# A minibinder against a bacterial UBP-type domain

The binder covers a surface made largely of loops, with aromatic and charged strand residues alongside. This surface belongs to a bacterial UBP-type domain-containing protein, and the sequence shown may be just one domain of it. Nothing here has been tested at the bench: all structures and binding effects are model predictions.

Target: MVTTCTHLGEARILTTDKDYCEECVKSGSQWVHLRLCLTCGHVGCCDSSPNRHASRHFHETSHPLARSIEPGEHWVWCYADDVMAGEIAS

Starting binder, 90 residues: QNEEEIIKEVIDFLRNQVSESMADHFESKFRKFLAIKKEYKASGGKDKKLEKKYRKMHFNVMEFIIYLERNAKDKEKARKKLAILKKIMQ

Predicted complex (target, then binder):
């Protein structure tokens, strides 16, 4: 069951053309999967990745929501509440 | 064949099929998950803080498994080998 999150109304950016982690390409690092920040459009690697740039982005900016941009995945994570906040319709 | 030997065999397979660095990173995460699982099960499932940690790590390892299945040279064989690890995670 997806837990309702109060931050869902803060989403501004829902899609991206980027298919890379912005920080990892600069350093030549690898990532596992990618997350899109729904506030500003930052694309960073997931918490399974060595560098975890998406959660670092949350800690630096306080932007609470990120979605998976992996094929077939529509879920949104809320870092502020530490829960799955919902889904984006595709 | 015991659980430790099974894990080592699958990790060695992943080193050859994906990469040494990502296989080592996966092994580290997988073994951390097993430790958290043991701790959570020993608590009788009553520690909500451990439950959240357990479920979050389970999710992260499953994300990594999806990545490994997609990036292995022989994807069918990888799926079969990783299915063994998925059973250990249950």
């Amino acid at each position: 069951m997806v837990t309702t999150c109060t931050h869902l109304g803060e989403a501004r950016i829902l899609t991206t053309d980027k298919d890379y982690c912005e920080e990892c390409v600069k350093s030549g690092s690898q990532w596992v999967h990618l997350r899109l920040c729904l506030t500003c459009g930052h694309v960073g690697c997931c918490d399974s990745s060595p560098n975890r740039h998406a959660s670092r982005h949350f800690h630096e900016t306080s932007h609470p929501l990120a979605r998976s941009i992996e094929p077939g995945e529509h879920w949104v994570w809320c870092y502020a509440d530490d829960v799955m906040a919902g889904e984006i319709a595709s | 064949q015991n659980e430790e030997e099974i894990i080592k065999e699958v990790i060695d397979f992943l080193r050859n099929q994906v990469s040494e660095s990502m296989a080592d990173h996966f092994e580290s995460k997988f073994r951390k998950f097993l430790a958290i699982k043991k701790e959570y099960k020993a608590s009788g499932g009553k520690d909500k803080k451990l439950e959240k940690k357990y479920r979050k790590m389970h999710f992260n390892v499953m994300e990594f498994i999806i990545y490994l299945e997609r990036n292995a040279k022989d994807k069918e064989k990888a799926r079969k080998k990783l299915a063994i690890l998925k059973k250990i995670m249950q």

At the start, binder helix 2 lies against target Q30 and the D47 to P50 loop, while helix 3 reaches target V32, H33, R35, W75 and D82. Every swap is in the binder, and each mutant is compared with the template, meaning the best design up to that point.

## The patch around target V32 and H33

Introduced into the template, K52->T + E63->F + Y67->L produces a large predicted loss in binding. No reliable pose emerges. The swaps remove K52's salt bridge to target D82, E63's bonds to target H33 and R35, and the ring resting on target V32 and H33. Any of these could matter.

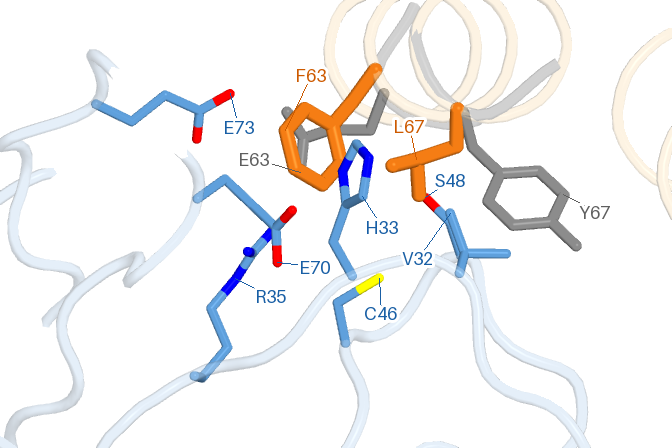
E63->F and Y67->L, overlaid on the earlier pose near target V32, H33 and R35, with old side chains gray, new ones orange and target residues blue. The close-ups each come from a single predicted structure, whose polar contacts are dashed; a bond that most other predictions lack is treated as absent in the text.

Versus the template, K29->Q + Y67->W is predicted to be the stronger binder. W67 keeps the tyrosine's contacts and adds a hydrogen bond to the target W31 backbone, as an indole NH can. Q29 gives up the lysine's hold on target D47 and S48 and only grazes target R52, while binder S19 replaces S21 in bonding to target Q30. The tryptophan is a plausible but unisolated cause. This mutant becomes the template.

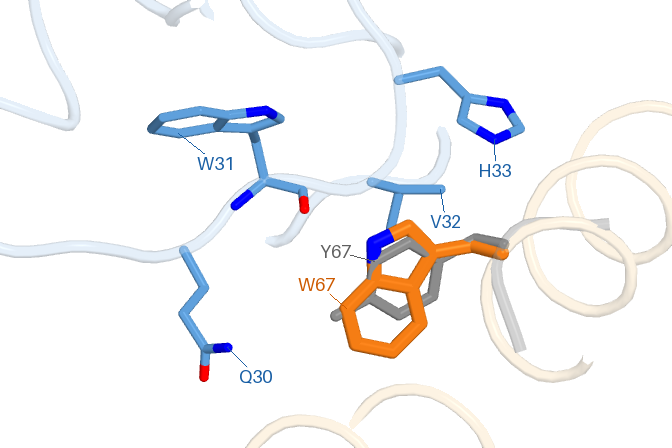
Y67->W beside target Q30, W31, V32 and H33.

## Helix 2 and the target loops

In the S21->E + Q29->H mutant, the predicted hold on the target is weaker. S21 brushes target Q30, whereas E21 finds no lasting partner. H29 trades a faint contact with target R52 for one with S48. These small changes do not clearly explain the loss.

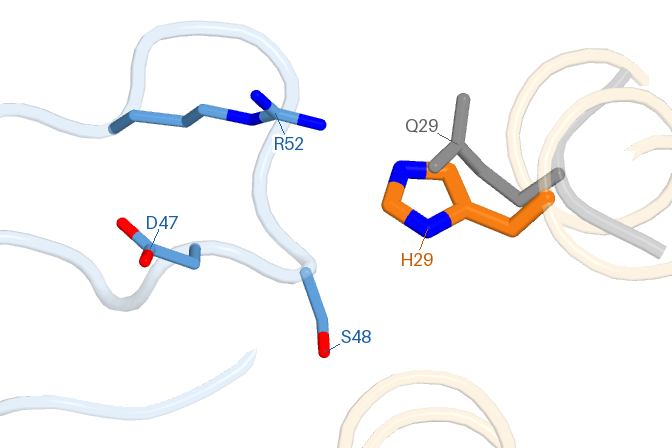
Q29->H near target D47, S48 and R52.

M22->E + I66->M against the template gives a large predicted advantage to the template. The mutant has no dependable pose. M22 lies against target Q30 and P50, and I66 against target H33. A charge may be unwelcome where methionine fits, though the swaps are not tested separately.

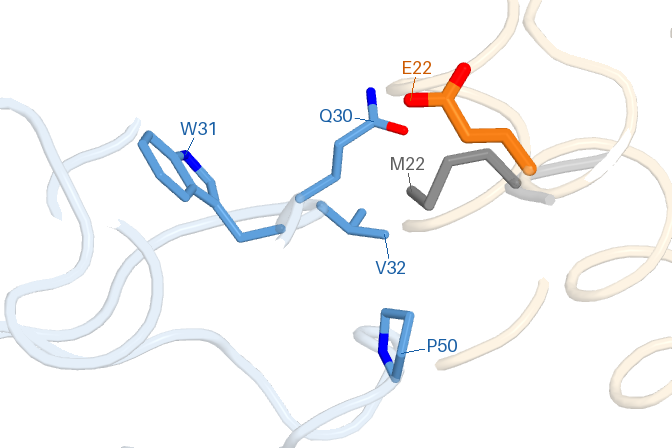
M22->E, overlaid on the earlier pose near target Q30, W31, V32 and P50.

After Q29->H alone, the binder is expected to show a large loss in affinity. The histidine again meets target S48 instead of R52, but two hydrogen bonds vanish elsewhere: binder S19 to target Q30, and binder W67 to the target W31 backbone. In this template, the ring may nudge the binder out of register.

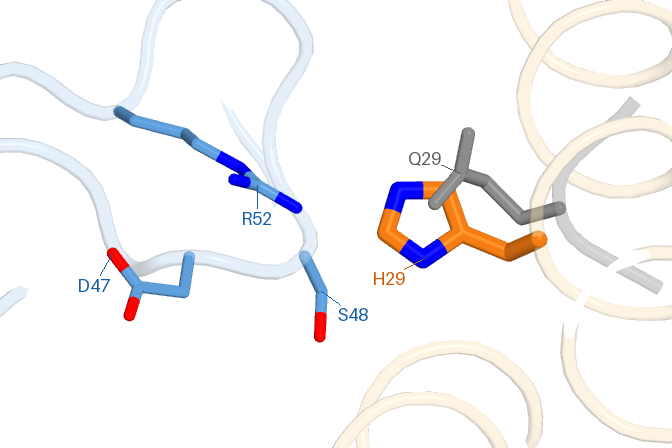
Q29->H as a single swap, with target D47, S48 and R52.

## The face around binder position 64

The F59->A + F64->Y + I66->R mutant is predicted to bind much less tightly than the template. A59 and R66 lose the contacts with target W75 and H33, and Y64 sits on target W77 and M84 instead of V32. The whole pose changes, perhaps because hydrophobic supports are gone.

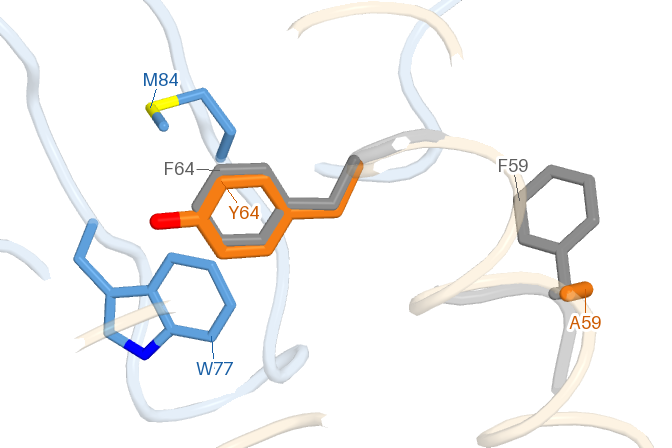
F64->Y and F59->A near target W77 and M84, with the old binder overlaid on the new pose.

Introducing F64->W produces no net change in predicted binding. The indole stays on target V32 and bonds to the target S48 backbone, and binder N60 engages S48 more fully. However, binder M22 leaves target P50, and H25 loses contacts with target S48 and S49. Gains and losses appear to cancel, so the template stays.

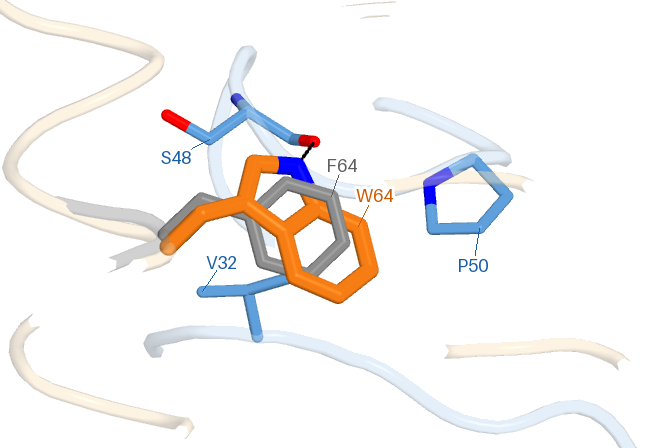
F64->W among target V32, S48 and P50.

Compared with the template, S21->E + H25->N + F64->L is predicted to bind more strongly. E21 now lies against target S29 and P50, hydrogen bonding to S29 and the Q30 backbone. N25 keeps the histidine's bond to the target S48 backbone, and binder Q29 gains bonds to the D47 and S48 backbone. Helix 3 loosens: L64 only skims target V32 and S48, F59 and I66 lose their contacts, and W67 loses its bond to target W31. Smaller side chains at 25 and 64 may let helix 2 settle closer. All three swaps are carried forward.

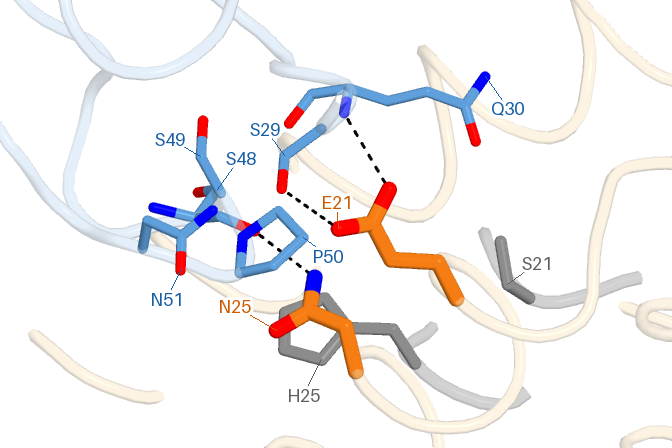
H25->N and S21->E against target S29, Q30, S48 and P50.

## Helix 3 and its surroundings

With N60->D, the modelled hold on the target is stronger. The backbone hydrogen bond to target S48 persists, and D60 now rests against target D47 despite their shared charge. Binder M22 gains target W31 and V32, K52 bonds to the target D81 backbone, and K56 drops its salt bridge to target D82. K56 pairs with target D47 in this design, which may soften the repulsion, but the gain has no obvious local cause. This mutant is the new template.

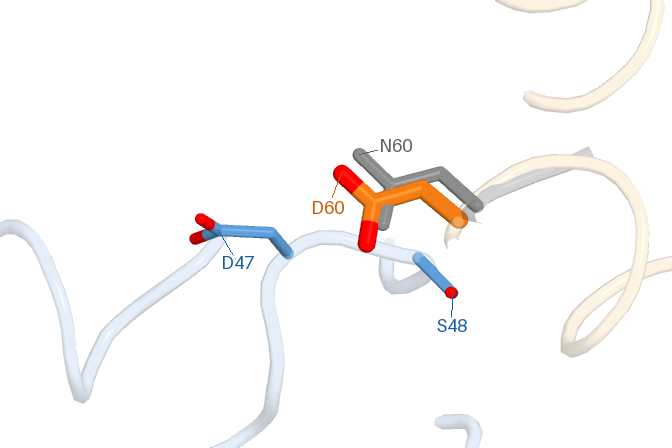
N60->D next to target D47 and S48.

For M22->I + F59->Y, the computed advantage in binding goes to the template. I22 retains target Q30 and P50 but misses W31 and V32, plausibly because it is shorter and branched. F59 rests on target W75 again in this template, whereas Y59 hardly reaches it. Binder K56 also leaves target W77.

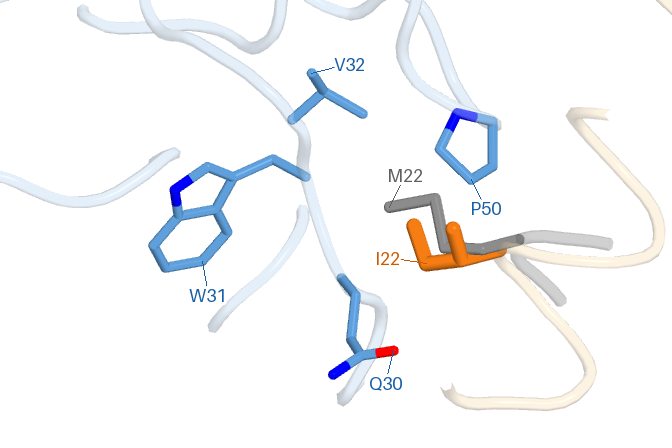
M22->I facing target Q30, W31, V32 and P50.

After K48->P, predicted affinity is on a par with the template's. Neither residue makes lasting contact with the target. Proline often disrupts helices but seems tolerated here. The swap is not kept.

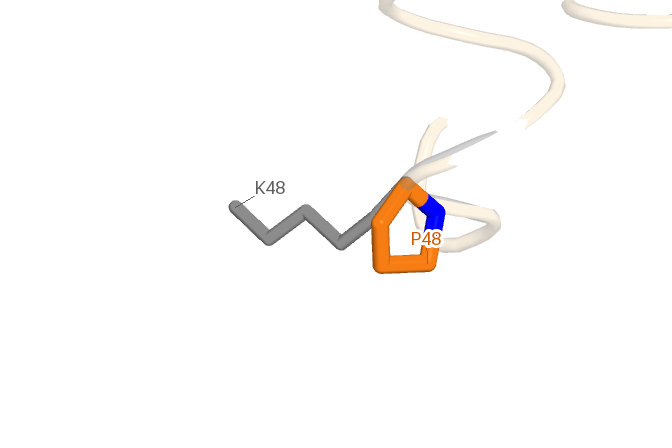
K48->P, with no target residue close enough to draw.

## The charged patches and the target D47 loop

The E63->R mutant is predicted to bind far less tightly than the template. E63 hydrogen bonds to target H33 and S48 and pairs with R35, despite nearby E73. Arginine keeps H33 and pairs with E73, but loses S48 and brings positive charge up to R35. Binder M22 also leaves target W31 and V32. The site appears to prefer an acid.

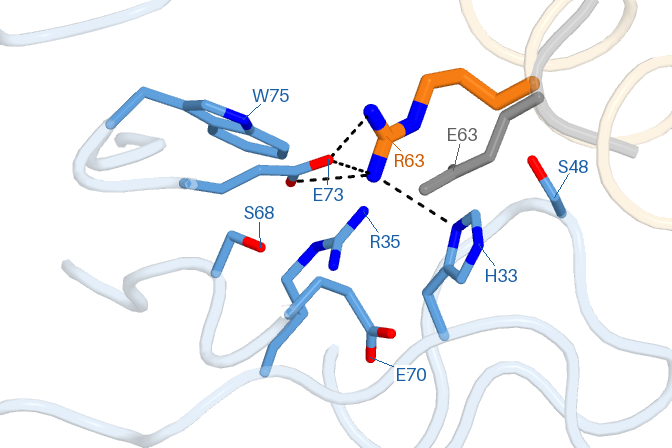
E63->R among target H33, R35, S48 and E73.

Placed in the template, K52->N + E63->W produces a large computed loss in binding. W63 touches target H33 but makes none of the glutamate's polar bonds, consistent with a preference for acid. N52 loses the bond to the target D81 backbone and only grazes D82 and V83. Binder W67 also loses its bond to the target V32 backbone.

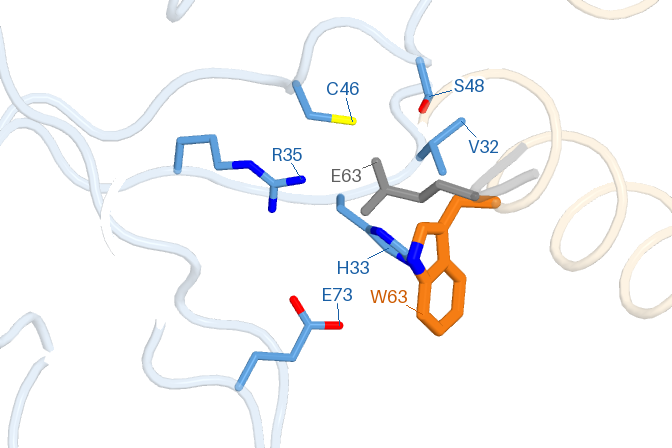
E63->W near target H33, R35 and S48.

Versus the template, E21->H + N25->M + D60->K is expected to be much the weaker binder. H21 loses the glutamate's contacts, M25 keeps target P50 but not the S48 hydrogen bond, and K60 approaches positively charged target R52. Binder K52 and K56 regain salt bridges to target D82, which apparently cannot compensate.

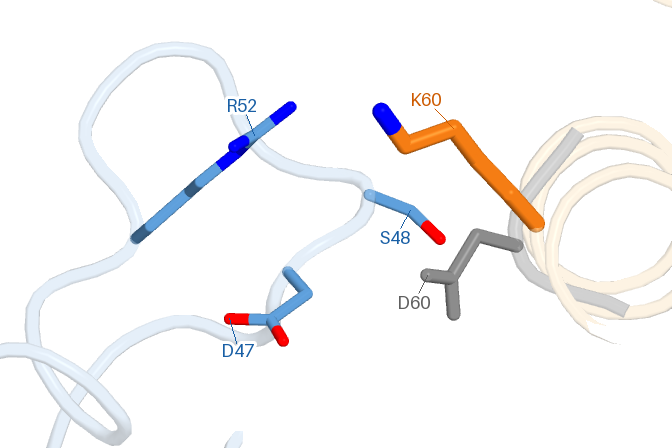
D60->K near target D47, S48 and R52.

In the Q29->E + E63->Y mutant, the predicted hold is far weaker. No trustworthy pose is found. Glutamate lacks the amide NH that Q29 can offer the target D47 and S48 backbone, and tyrosine cannot form a salt bridge with target R35. Either could contribute.

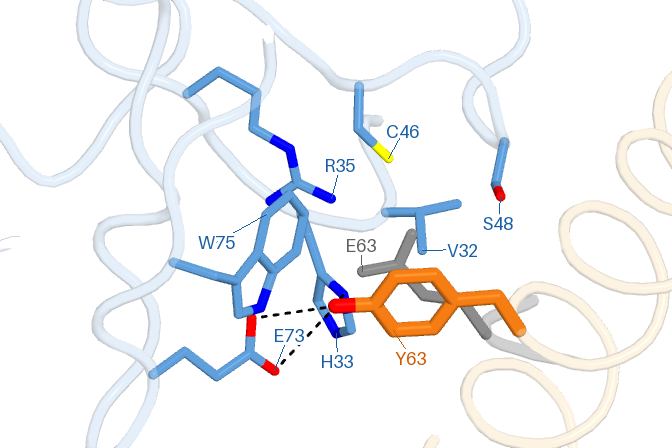
E63->Y beside target H33, R35 and S48.

Between S19->E + K52->D + D60->Q and the template, predicted binding favors the template. E19 loses the hydrogen bond to target Q30, and D52 no longer meets target D81 or D82, as expected of like charges. Q60 keeps the contacts with target D47 and S48, but binder K56 switches from D47 to D82 and E21 loosens its grip.

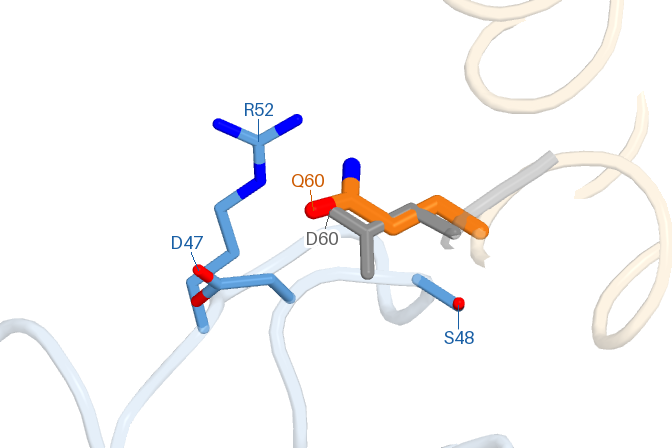
D60->Q near target D47, S48 and R52.

After Q29->H + K38->A, the binder is expected to match the template in affinity. Position 38 has no lasting target contact either way. H29 loses the glutamine's bond to target S48, but keeps the one to the D47 backbone and adds one to R52. Histidine makes neither bond in the earlier mutants, so its effect seems to depend on its surroundings. The template stays.

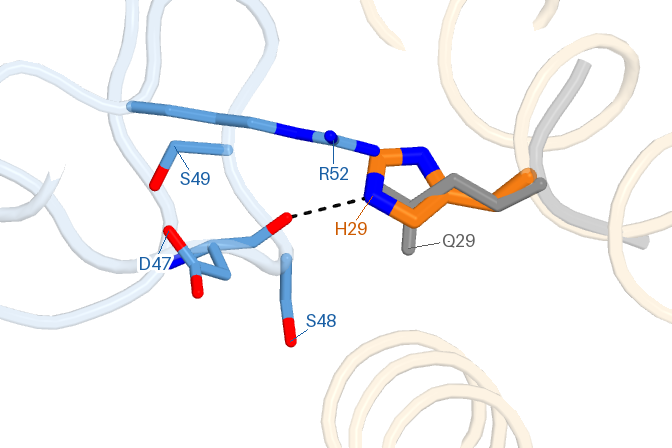
Q29->H with target D47, S48, S49 and R52.

The D60->E + E63->R + L64->M mutant is predicted to bind much less tightly than the template. It has no reliable pose. The swaps lengthen the acid beside target D47, reverse the charge facing target R35 and alter a faint contact with target V32. E63->R is costly alone and may account for much of the loss.

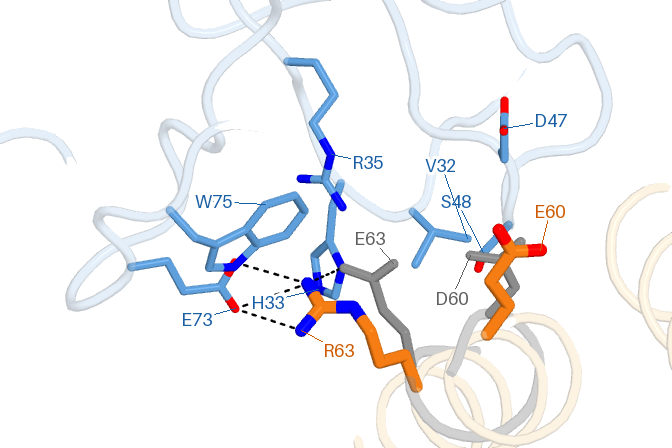
E63->R and D60->E near target H33, R35, D47 and S48.

## The whole interface

The best design carries S21->E + H25->N + K29->Q + N60->D + F64->L + Y67->W. It is predicted to bind far better than the starting binder, with a confidently modelled interface.

Final binder: QNEEEIIKEVIDFLRNQVSEEMADNFESQFRKFLAIKKEYKASGGKDKKLEKKYRKMHFDVMELIIWLERNAKDKEKARKKLAILKKIMQ

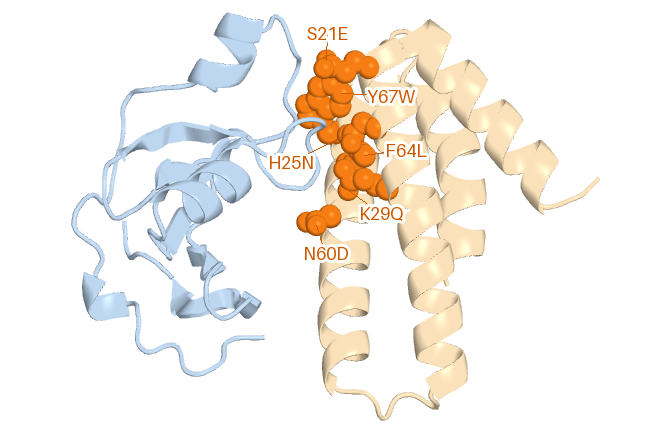
The final complex, with the target pale blue, the binder pale orange and side chains that differ from the start as orange spheres.

On binder helix 2, the predictions favor hydrogen-bonding side chains for the target's loops: E21 for S29 and Q30, and N25 and Q29 for the backbone around S48. Binder S19 adds a bond to target Q30, and a long, flexible M22 spans target Q30 to V32 and P50.

On helix 3, they favor glutamate at 63, facing target H33, R35 and S48, and aspartate over asparagine at 60. Binder W67 and F59 supply rings for target V32 and W75, while K52 and K56 serve target D81, D82 and D47. Several of these preferences rest only on combined swaps.

The predictions argue most clearly against a basic or aromatic residue at binder position 63. Less firmly, they disfavor replacing M22 or K52, and histidine at 29 is at best neutral.